# Mutating an antibody Fv against 8-oxo-dGTP diphosphatase

The target, bacterial 8-oxo-dGTP diphosphatase: MIEVAAAIIENAQGQILIAKRKVGKSQAGLWEFPGGKIEAGETAQDCLVRELQEEMNMLIQPGERFGVNEHDYGTVQIRLIAYWATFVSGEMRLVDHDEYAWVERDELNNYIFAPADIKFVEMLV

The starting Fv, numbered sequentially along each chain: VH: EVQLVQSGAEVKKPGESLKISCKGSGYEFEYSNMGWVRQMPGKGLEWMGIIVPKYGKIRYSPSFQGQVTISADKSITTAYLQWSSLKASDTAMYYCARFMVQVGLAYWGQGTLVTVSS VL: DIVMTQTPLSSPVTLGQPASISCRSSQSLLGPGGRTGLSWLQQRPGQPPRLLIYDVSNRFSGVPDRFSGSGAGTDFTLKISRVEAEDVGVYYCMQDFRYPVTFGGGTKVEIK

A model of the two together, with the target as the first chain:
Amino acid sequence: MIEVAAAIIENAQGQILIAKRKVGKSQAGLWEFPGGKIEAGETAQDCLVRELQEEMNMLIQPGERFGVNEHDYGTVQIRLIAYWATFVSGEMRLVDHDEYAWVERDELNNYIFAPADIKFVEMLV
Amino acid sequence: EVQLVQSGAEVKKPGESLKISCKGSGYEFEYSNMGWVRQMPGKGLEWMGIIVPKYGKIRYSPSFQGQVTISADKSITTAYLQWSSLKASDTAMYYCARFMVQVGLAYWGQGTLVTVSS
Amino acid sequence: DIVMTQTPLSSPVTLGQPASISCRSSQSLLGPGGRTGLSWLQQRPGQPPRLLIYDVSNRFSGVPDRFSGSGAGTDFTLKISRVEAEDVGVYYCMQDFRYPVTFGGGTKVEIK
Repeated sequence: MIEVAAAIIENAQGQILIAKRKVGKSQAGLWEFPGGKIEAGETAQDCLVRELQEEMNMLIQPGERFGVNEHDYGTVQIRLIAYWATFVSGEMRLVDHDEYAWVERDELNNYIFAPADIKFVEMLV
Repeated sequence: EVQLVQSGAEVKKPGESLKISCKGSGYEFEYSNMGWVRQMPGKGLEWMGIIVPKYGKIRYSPSFQGQVTISADKSITTAYLQWSSLKASDTAMYYCARFMVQVGLAYWGQGTLVTVSS
Repeated sequence: DIVMTQTPLSSPVTLGQPASISCRSSQSLLGPGGRTGLSWLQQRPGQPPRLLIYDVSNRFSGVPDRFSGSGAGTDFTLKISRVEAEDVGVYYCMQDFRYPVTFGGGTKVEIK
């Protein structure tokens, strides 16, 4: 089981940050909540702060746990752990994503998400 | 297998209260949206509203806001549709349906016929 | 609210012949993320609706390949390549692009 953290990042307008997976990556072209693999000795929240800085040049403040989804991709099983987070500061710079969007909750259904993320979209809409 | 099983048909008089149920199984009930759809006799489909059972978040169609109450009890994987005072115009078939993001109304209950007459 | 208009209202068809049902939305259903929130439902006589096609052209699980969907923007089509007796019923288009969900008025398919 691979543990992965995801951030449900809300701005002051109540919009949620989503990002489109980069061409050449697994699940390329699908949307996701940003995050990454949790490293040894790291909390999920620490993982999210690190990953958002590395991947997007963003400072976030993690909040409460939003939800957990275990997804079976066949030969690998992922435990996706989502936390609420607020955007604090930073000038967005994408490293591992092709696009990003700040999206109203009721517009999330209009994006095509990676399978592991769909459960969290359902909870938000 | 996903199943939505609704409570049985009801015959009521105007002014009476009613609560009908939809029991879901074969999926994670608390994390999935449950919608309600009305079909008046001989008519098409009308969206009533939706609930996310874990959080109790409810969104009503504007034409049904204040007319019905949608609720859920996640401990028994059951969603409810409720009237405090029925009208003859509430006579219809009522369906629950599981709304799946990116898919839509993927799974439907068998329907509950509600007849309201004096 | 997005208005969904179906044509024809009734489609009598000879067994084994094709049927084609049109649905028009009052505004584009193309989402900013590239999803088009258009579905087709079938309601056989005395039965609940069931999902046939979602996101314009994707067949839902268990739906025979004689059903196909196409279209873009505001204009969509459901086709049945060879109508069978069990295809009798009312077909609805549905949008979930914008709240509230809305349905077309229905198209009755019947055998003549």

All structures and binding outcomes here are computer predictions, not measurements.

## Round 1: H:K57->W

Basically, H:K57->W in CDR-H2 pushes predicted binding nowhere. (H: and L: mark the antibody's heavy and light chains; target residues have no prefix.) The lysine only grazes R105, L124 and V125, while tryptophan rests against W84, R105 and L124. Elsewhere, H:V52 gains packing with M123 and L:R35 loses it with I112. The changes may offset one another, and the starting design remains the parent sequence.

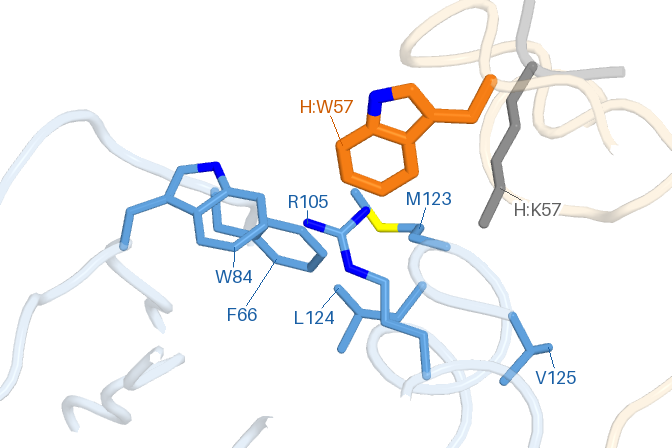
H:K57->W near W84, R105 and L124, with the old side chain in gray, the new one in orange and target residues in blue. Throughout, dashed lines are the polar contacts of just the one model drawn; the discussion ignores those that don't recur across predictions.

## Round 2: H:M100->I

H:M100->I is evaluated for its effect on binding, and the computed call is unfavorable. Both side chains make only glancing contact with E122 from CDR-H3, so the contacts don't explain the drop. Methionine stays.

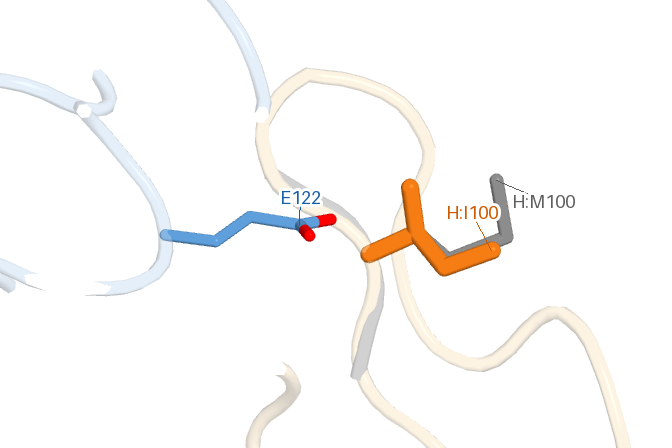
H:M100->I beside the target's E122.

## Round 3: H:Y55->R

The H:Y55->R variant is expected to show stronger binding than the parent sequence. In CDR-H2, tyrosine lies against M123. Arginine instead forms a salt bridge with D106, packs against V125 and hydrogen-bonds to its backbone.

These polar contacts seem to outweigh both the nearby positive charge of R105 and the losses elsewhere: H:F99's packing with N109, and the backbone hydrogen bonds from H:V101 to E122 and L:F97 to N110. The mutation is carried forward.

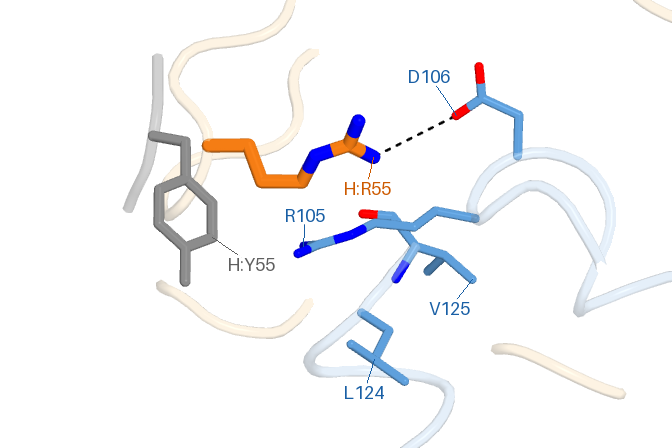
H:Y55->R with R105, D106, L124 and V125, the old binder overlaid on the new pose.

## Round 4: L:P32->G

The L:P32->G mutation compromises predicted affinity. This CDR-L1 proline sits against N110 and Y111, whereas glycine hardly reaches Y111. The backbone hydrogen bond between L:G33 and N110 also goes, as does L:R35's packing with I112. Proline's ring probably supplies both a contact surface and a loop shape that positions its neighbors.

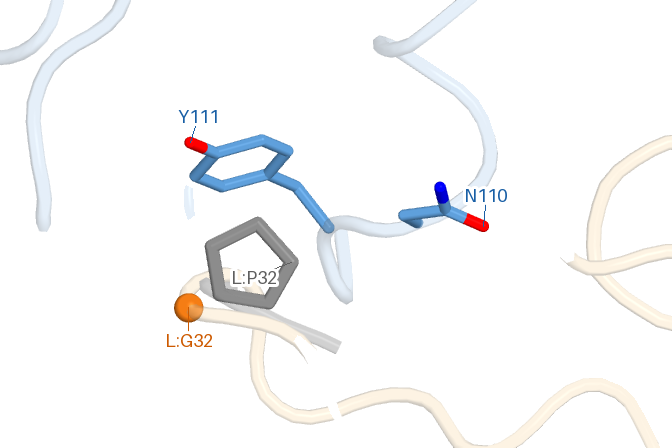
L:P32->G next to N110 and Y111.

## Round 5: H:E28->D

The H:E28->D variant is predicted to bind about as well as the parent sequence. Glutamate in CDR-H1 forms a salt bridge with K119, while the shorter aspartate finds no lasting partner. That suggests the bridge contributes little. The parent sequence keeps glutamate.

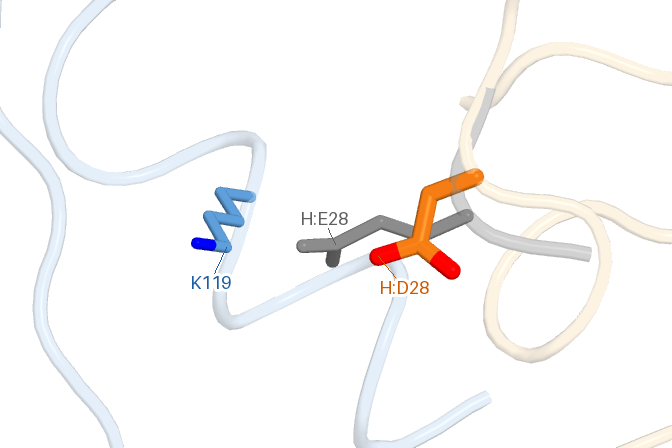
H:E28->D and the target's K119.

## Round 6: L:G31->Q

L:G31->Q appears severely detrimental to modelled binding. Glycine in CDR-L1 just brushes N110. Glutamine packs against it, but neighboring L:P32 loses its own contact with that residue. A side chain here may disturb how the loop sits, though this exchange alone hardly explains so large a drop.

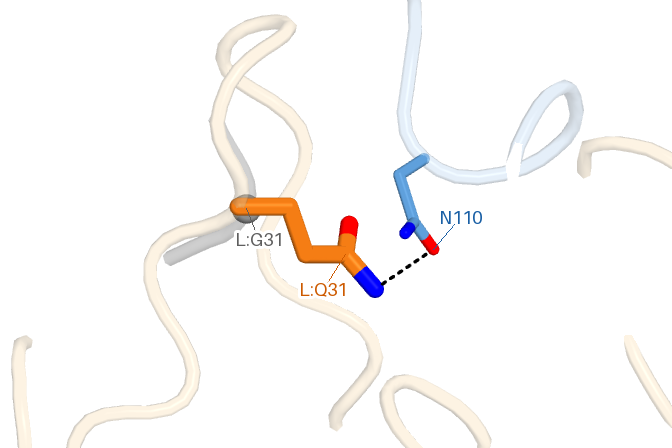
L:G31->Q beside N110.

## Round 7: L:P32->L

Basically, L:P32->L pushes predicted binding downward. Like glycine, leucine gives up the packing with N110 and Y111, and L:R35 again loses I112. Contacts gained by H:R59 with D106, H:F99 with N109 and H:V101 with E122 don't make up for it. With both a smaller and a larger replacement faring worse, proline's particular shape looks important.

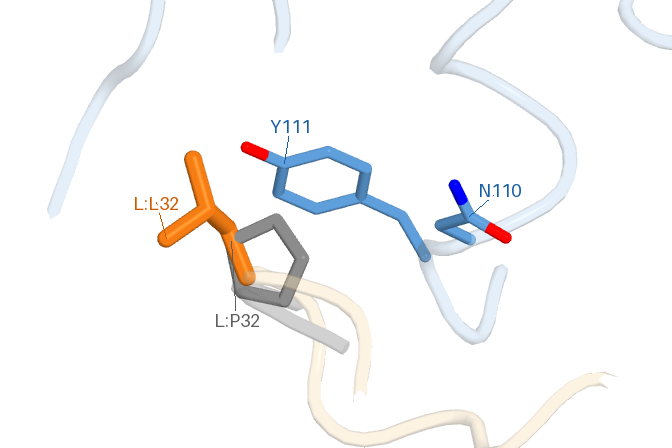
L:P32->L with N110 and Y111.

## Round 8: L:G31->V

When L:G31->V is evaluated for binding, the prediction is unfavorable. Valine contacts N110 and Y111 where glycine offers almost nothing, but L:P32 loses both. The heavy chain gains the same contacts as in round 7, while H:R55 loses its hydrogen bond to V125. As with glutamine, the added side chain seems to compete with the proline next door.

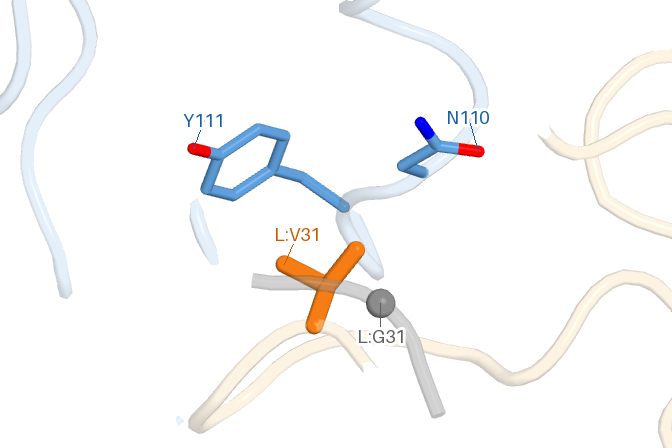
L:G31->V alongside N110 and Y111.

## Round 9: H:F99->Y

The H:F99->Y variant is expected to show weaker binding than the parent sequence. Phenylalanine in CDR-H3 only skims N109, while tyrosine packs against it and adds a hydrogen bond. H:R59, H:V101 and L:F97 gain polar contacts too, and H:R55 loses its bond to the V125 backbone. The contacts look richer overall, so they don't readily explain the result.

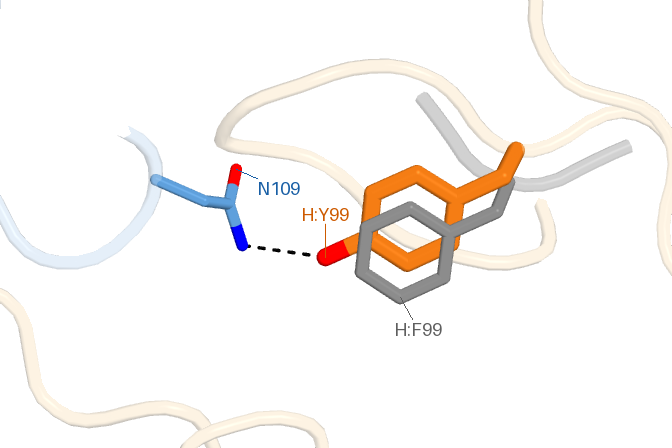
H:F99->Y next to N109.

## Round 10: H:K54->R

The H:K54->R mutation spares predicted affinity without improving it. Lysine in CDR-H2 has little contact with M123. Arginine lies against it and hydrogen-bonds to the backbone of E122 and M123. The cost of pulling a flexible, charged group out of water may cancel that gain. Lysine stays in the parent sequence.

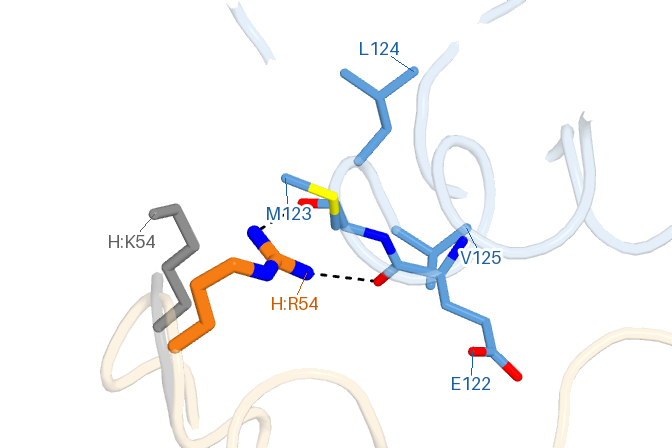
H:K54->R with target residues E122 through V125.

## Round 11: L:D96->R

The L:D96->R variant probably binds worse, according to the prediction. Aspartate in CDR-L3 lightly touches N109 and N110, and arginine only N110, so the effect is likely indirect. H:Q102 loses its hydrogen bonds to N109 and F113, and L:R35 stops packing against N109. New polar contacts from H:R59, L:R35 and L:F97 apparently fail to compensate for this disruption.

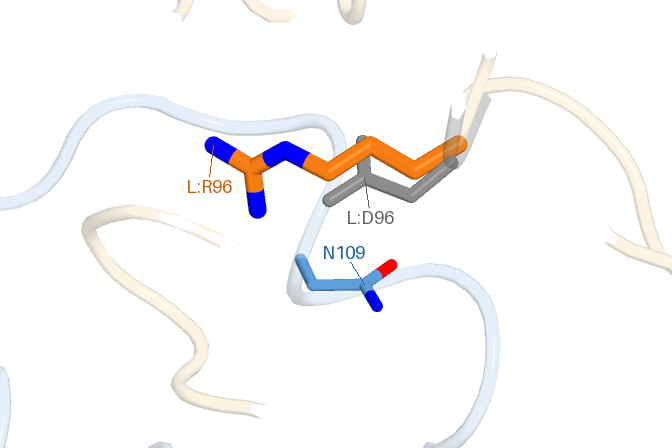
L:D96->R near N109.

## Round 12: H:K54->Y

H:K54->Y appears beneficial to modelled binding. Tyrosine settles against M123, which lysine scarcely reaches, and the H:F99, H:V101 and L:F97 contacts lost in round 3 return. Aromatic rings pair well with methionine, and tyrosine may cover it without the cost of arginine's charge. The mutation joins H:Y55->R in the parent sequence.

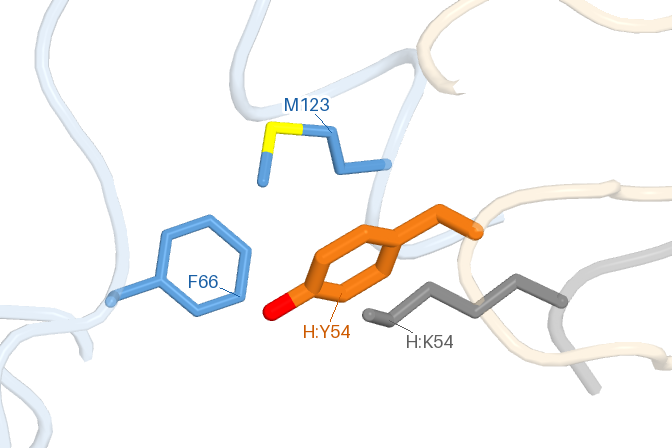
H:K54->Y with F66 and M123.

## Round 13: H:Q102->F

Basically, H:Q102->F pushes computed binding downward. This CDR-H3 glutamine packs against I112 and I118 and hydrogen-bonds to the F113 backbone. Phenylalanine keeps the position's backbone bond to N109 and extends the packing to Y111 and F113, but its ring cannot replace the side-chain hydrogen bond. That bond seems worth more than extra hydrophobic surface.

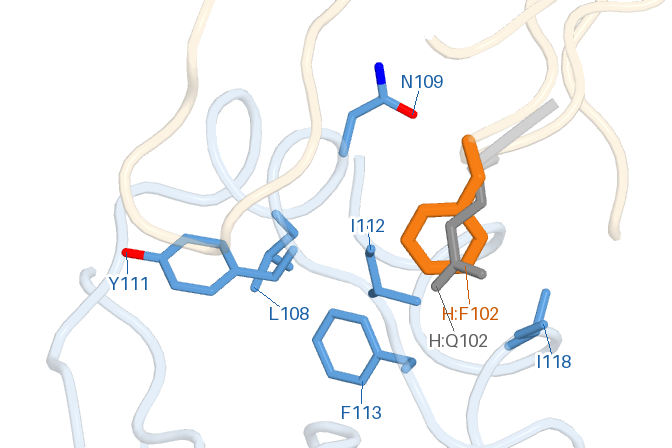
H:Q102->F among N109, Y111, I112, F113 and I118.

## Round 14: H:Y31->H

H:Y31->H is evaluated for its effect on binding, and the computed call is neutral. Either ring in CDR-H1 rests against K119 and M123, so histidine seems able to do the same job. H:Y54 picks up contact with F66 to no clear benefit, and the parent sequence keeps H:Y31.

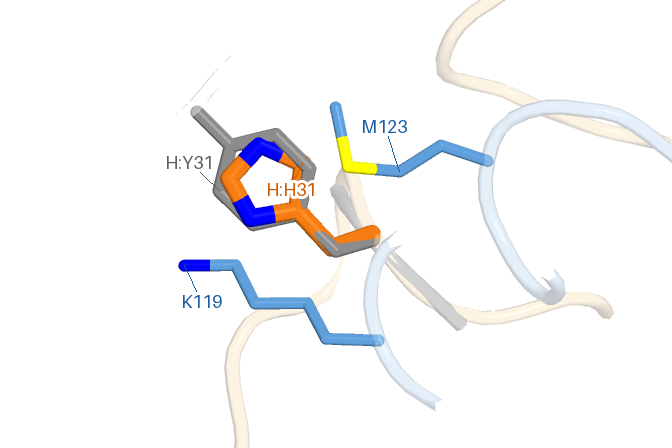
H:Y31->H beside K119 and M123.

## Round 15: H:V52->N

The H:V52->N variant is expected to show stronger binding than the parent sequence. Valine in CDR-H2 sits loosely by E122, M123 and V125. Asparagine, similar in size but polar, hydrogen-bonds to the backbone of M123 and V125. An amide plausibly suits this spot because the end of a helix leaves backbone groups without partners.

H:R55 loses its own bond to V125. Meanwhile, H:Y54 meets F66, H:K57 forms a salt bridge with D106, and the L:D96 backbone bonds to N109. The mutation is kept.

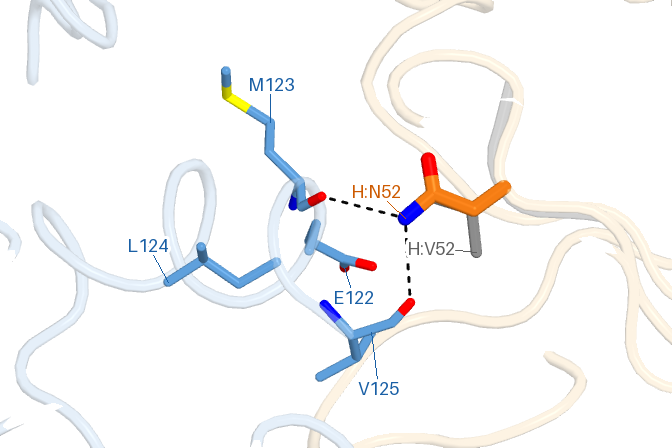
H:V52->N with E122, M123, L124 and V125.

## Round 16: H:P53->I

The H:P53->I mutation boosts predicted affinity. Neither residue makes lasting contact with the target from this CDR-H2 position. However, H:N52 adds a hydrogen bond to the E122 backbone, and H:N33 in CDR-H1 now bonds to both the backbone and side chain of E122. H:Y54 lets go of F66, and H:K57 of D106. Replacing proline may let the loops settle more closely around the helix end. This mutation is kept too.

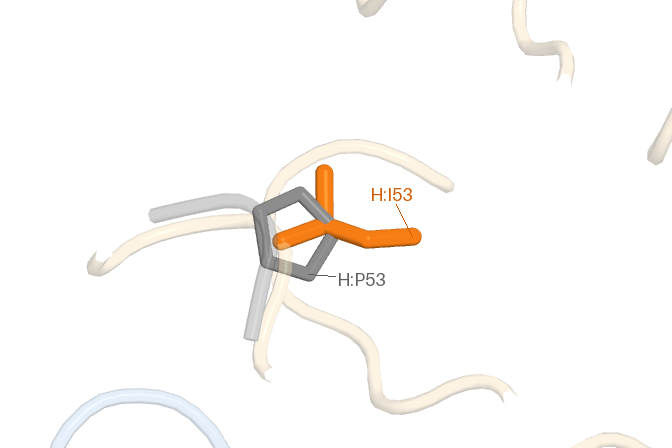
H:P53->I, with no target residue close enough to draw.

## The final sequence

The best design combines H:V52->N + H:P53->I + H:K54->Y + H:Y55->R, all in CDR-H2. It is predicted to bind far better than the start, and its interface is modelled with confidence.

Its sequence: VH: EVQLVQSGAEVKKPGESLKISCKGSGYEFEYSNMGWVRQMPGKGLEWMGIINIYRGKIRYSPSFQGQVTISADKSITTAYLQWSSLKASDTAMYYCARFMVQVGLAYWGQGTLVTVSS VL: DIVMTQTPLSSPVTLGQPASISCRSSQSLLGPGGRTGLSWLQQRPGQPPRLLIYDVSNRFSGVPDRFSGSGAGTDFTLKISRVEAEDVGVYYCMQDFRYPVTFGGGTKVEIK

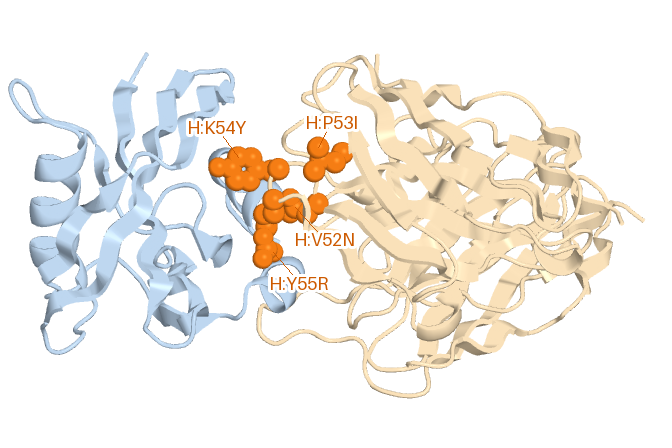
The final complex, with the target in pale blue, the binder in pale orange and the mutated side chains as orange spheres.

## What this target wants from a binder

Around E122 to V125, the predictions favor polar side chains that bond to the target's backbone: asparagine at H:33 and H:52, and arginine at H:55. They also favor an aromatic ring at H:54 against M123, and isoleucine over proline at H:53. H:V101 packs against this same stretch, and either tyrosine or histidine serves at H:31. Acidic D106 and E107 pair with arginines, H:R59 and L:R98 in the final design, while the salt bridge to K119 looks dispensable.

Along N109 to F113, the predictions favor glutamine's amide at H:102 and the compact L:G31 and L:P32 pair, supported by hydrogen bonds from L:G33, L:R35 and the CDR-L3 backbone. They argue against adding bulk at L:31, replacing L:P32, reversing the charge of L:D96 or trading H:Q102 for a hydrophobic ring. Even conservative swaps at H:F99 and H:M100 lower predicted binding, and extra contacts alone are no reason to keep a mutation.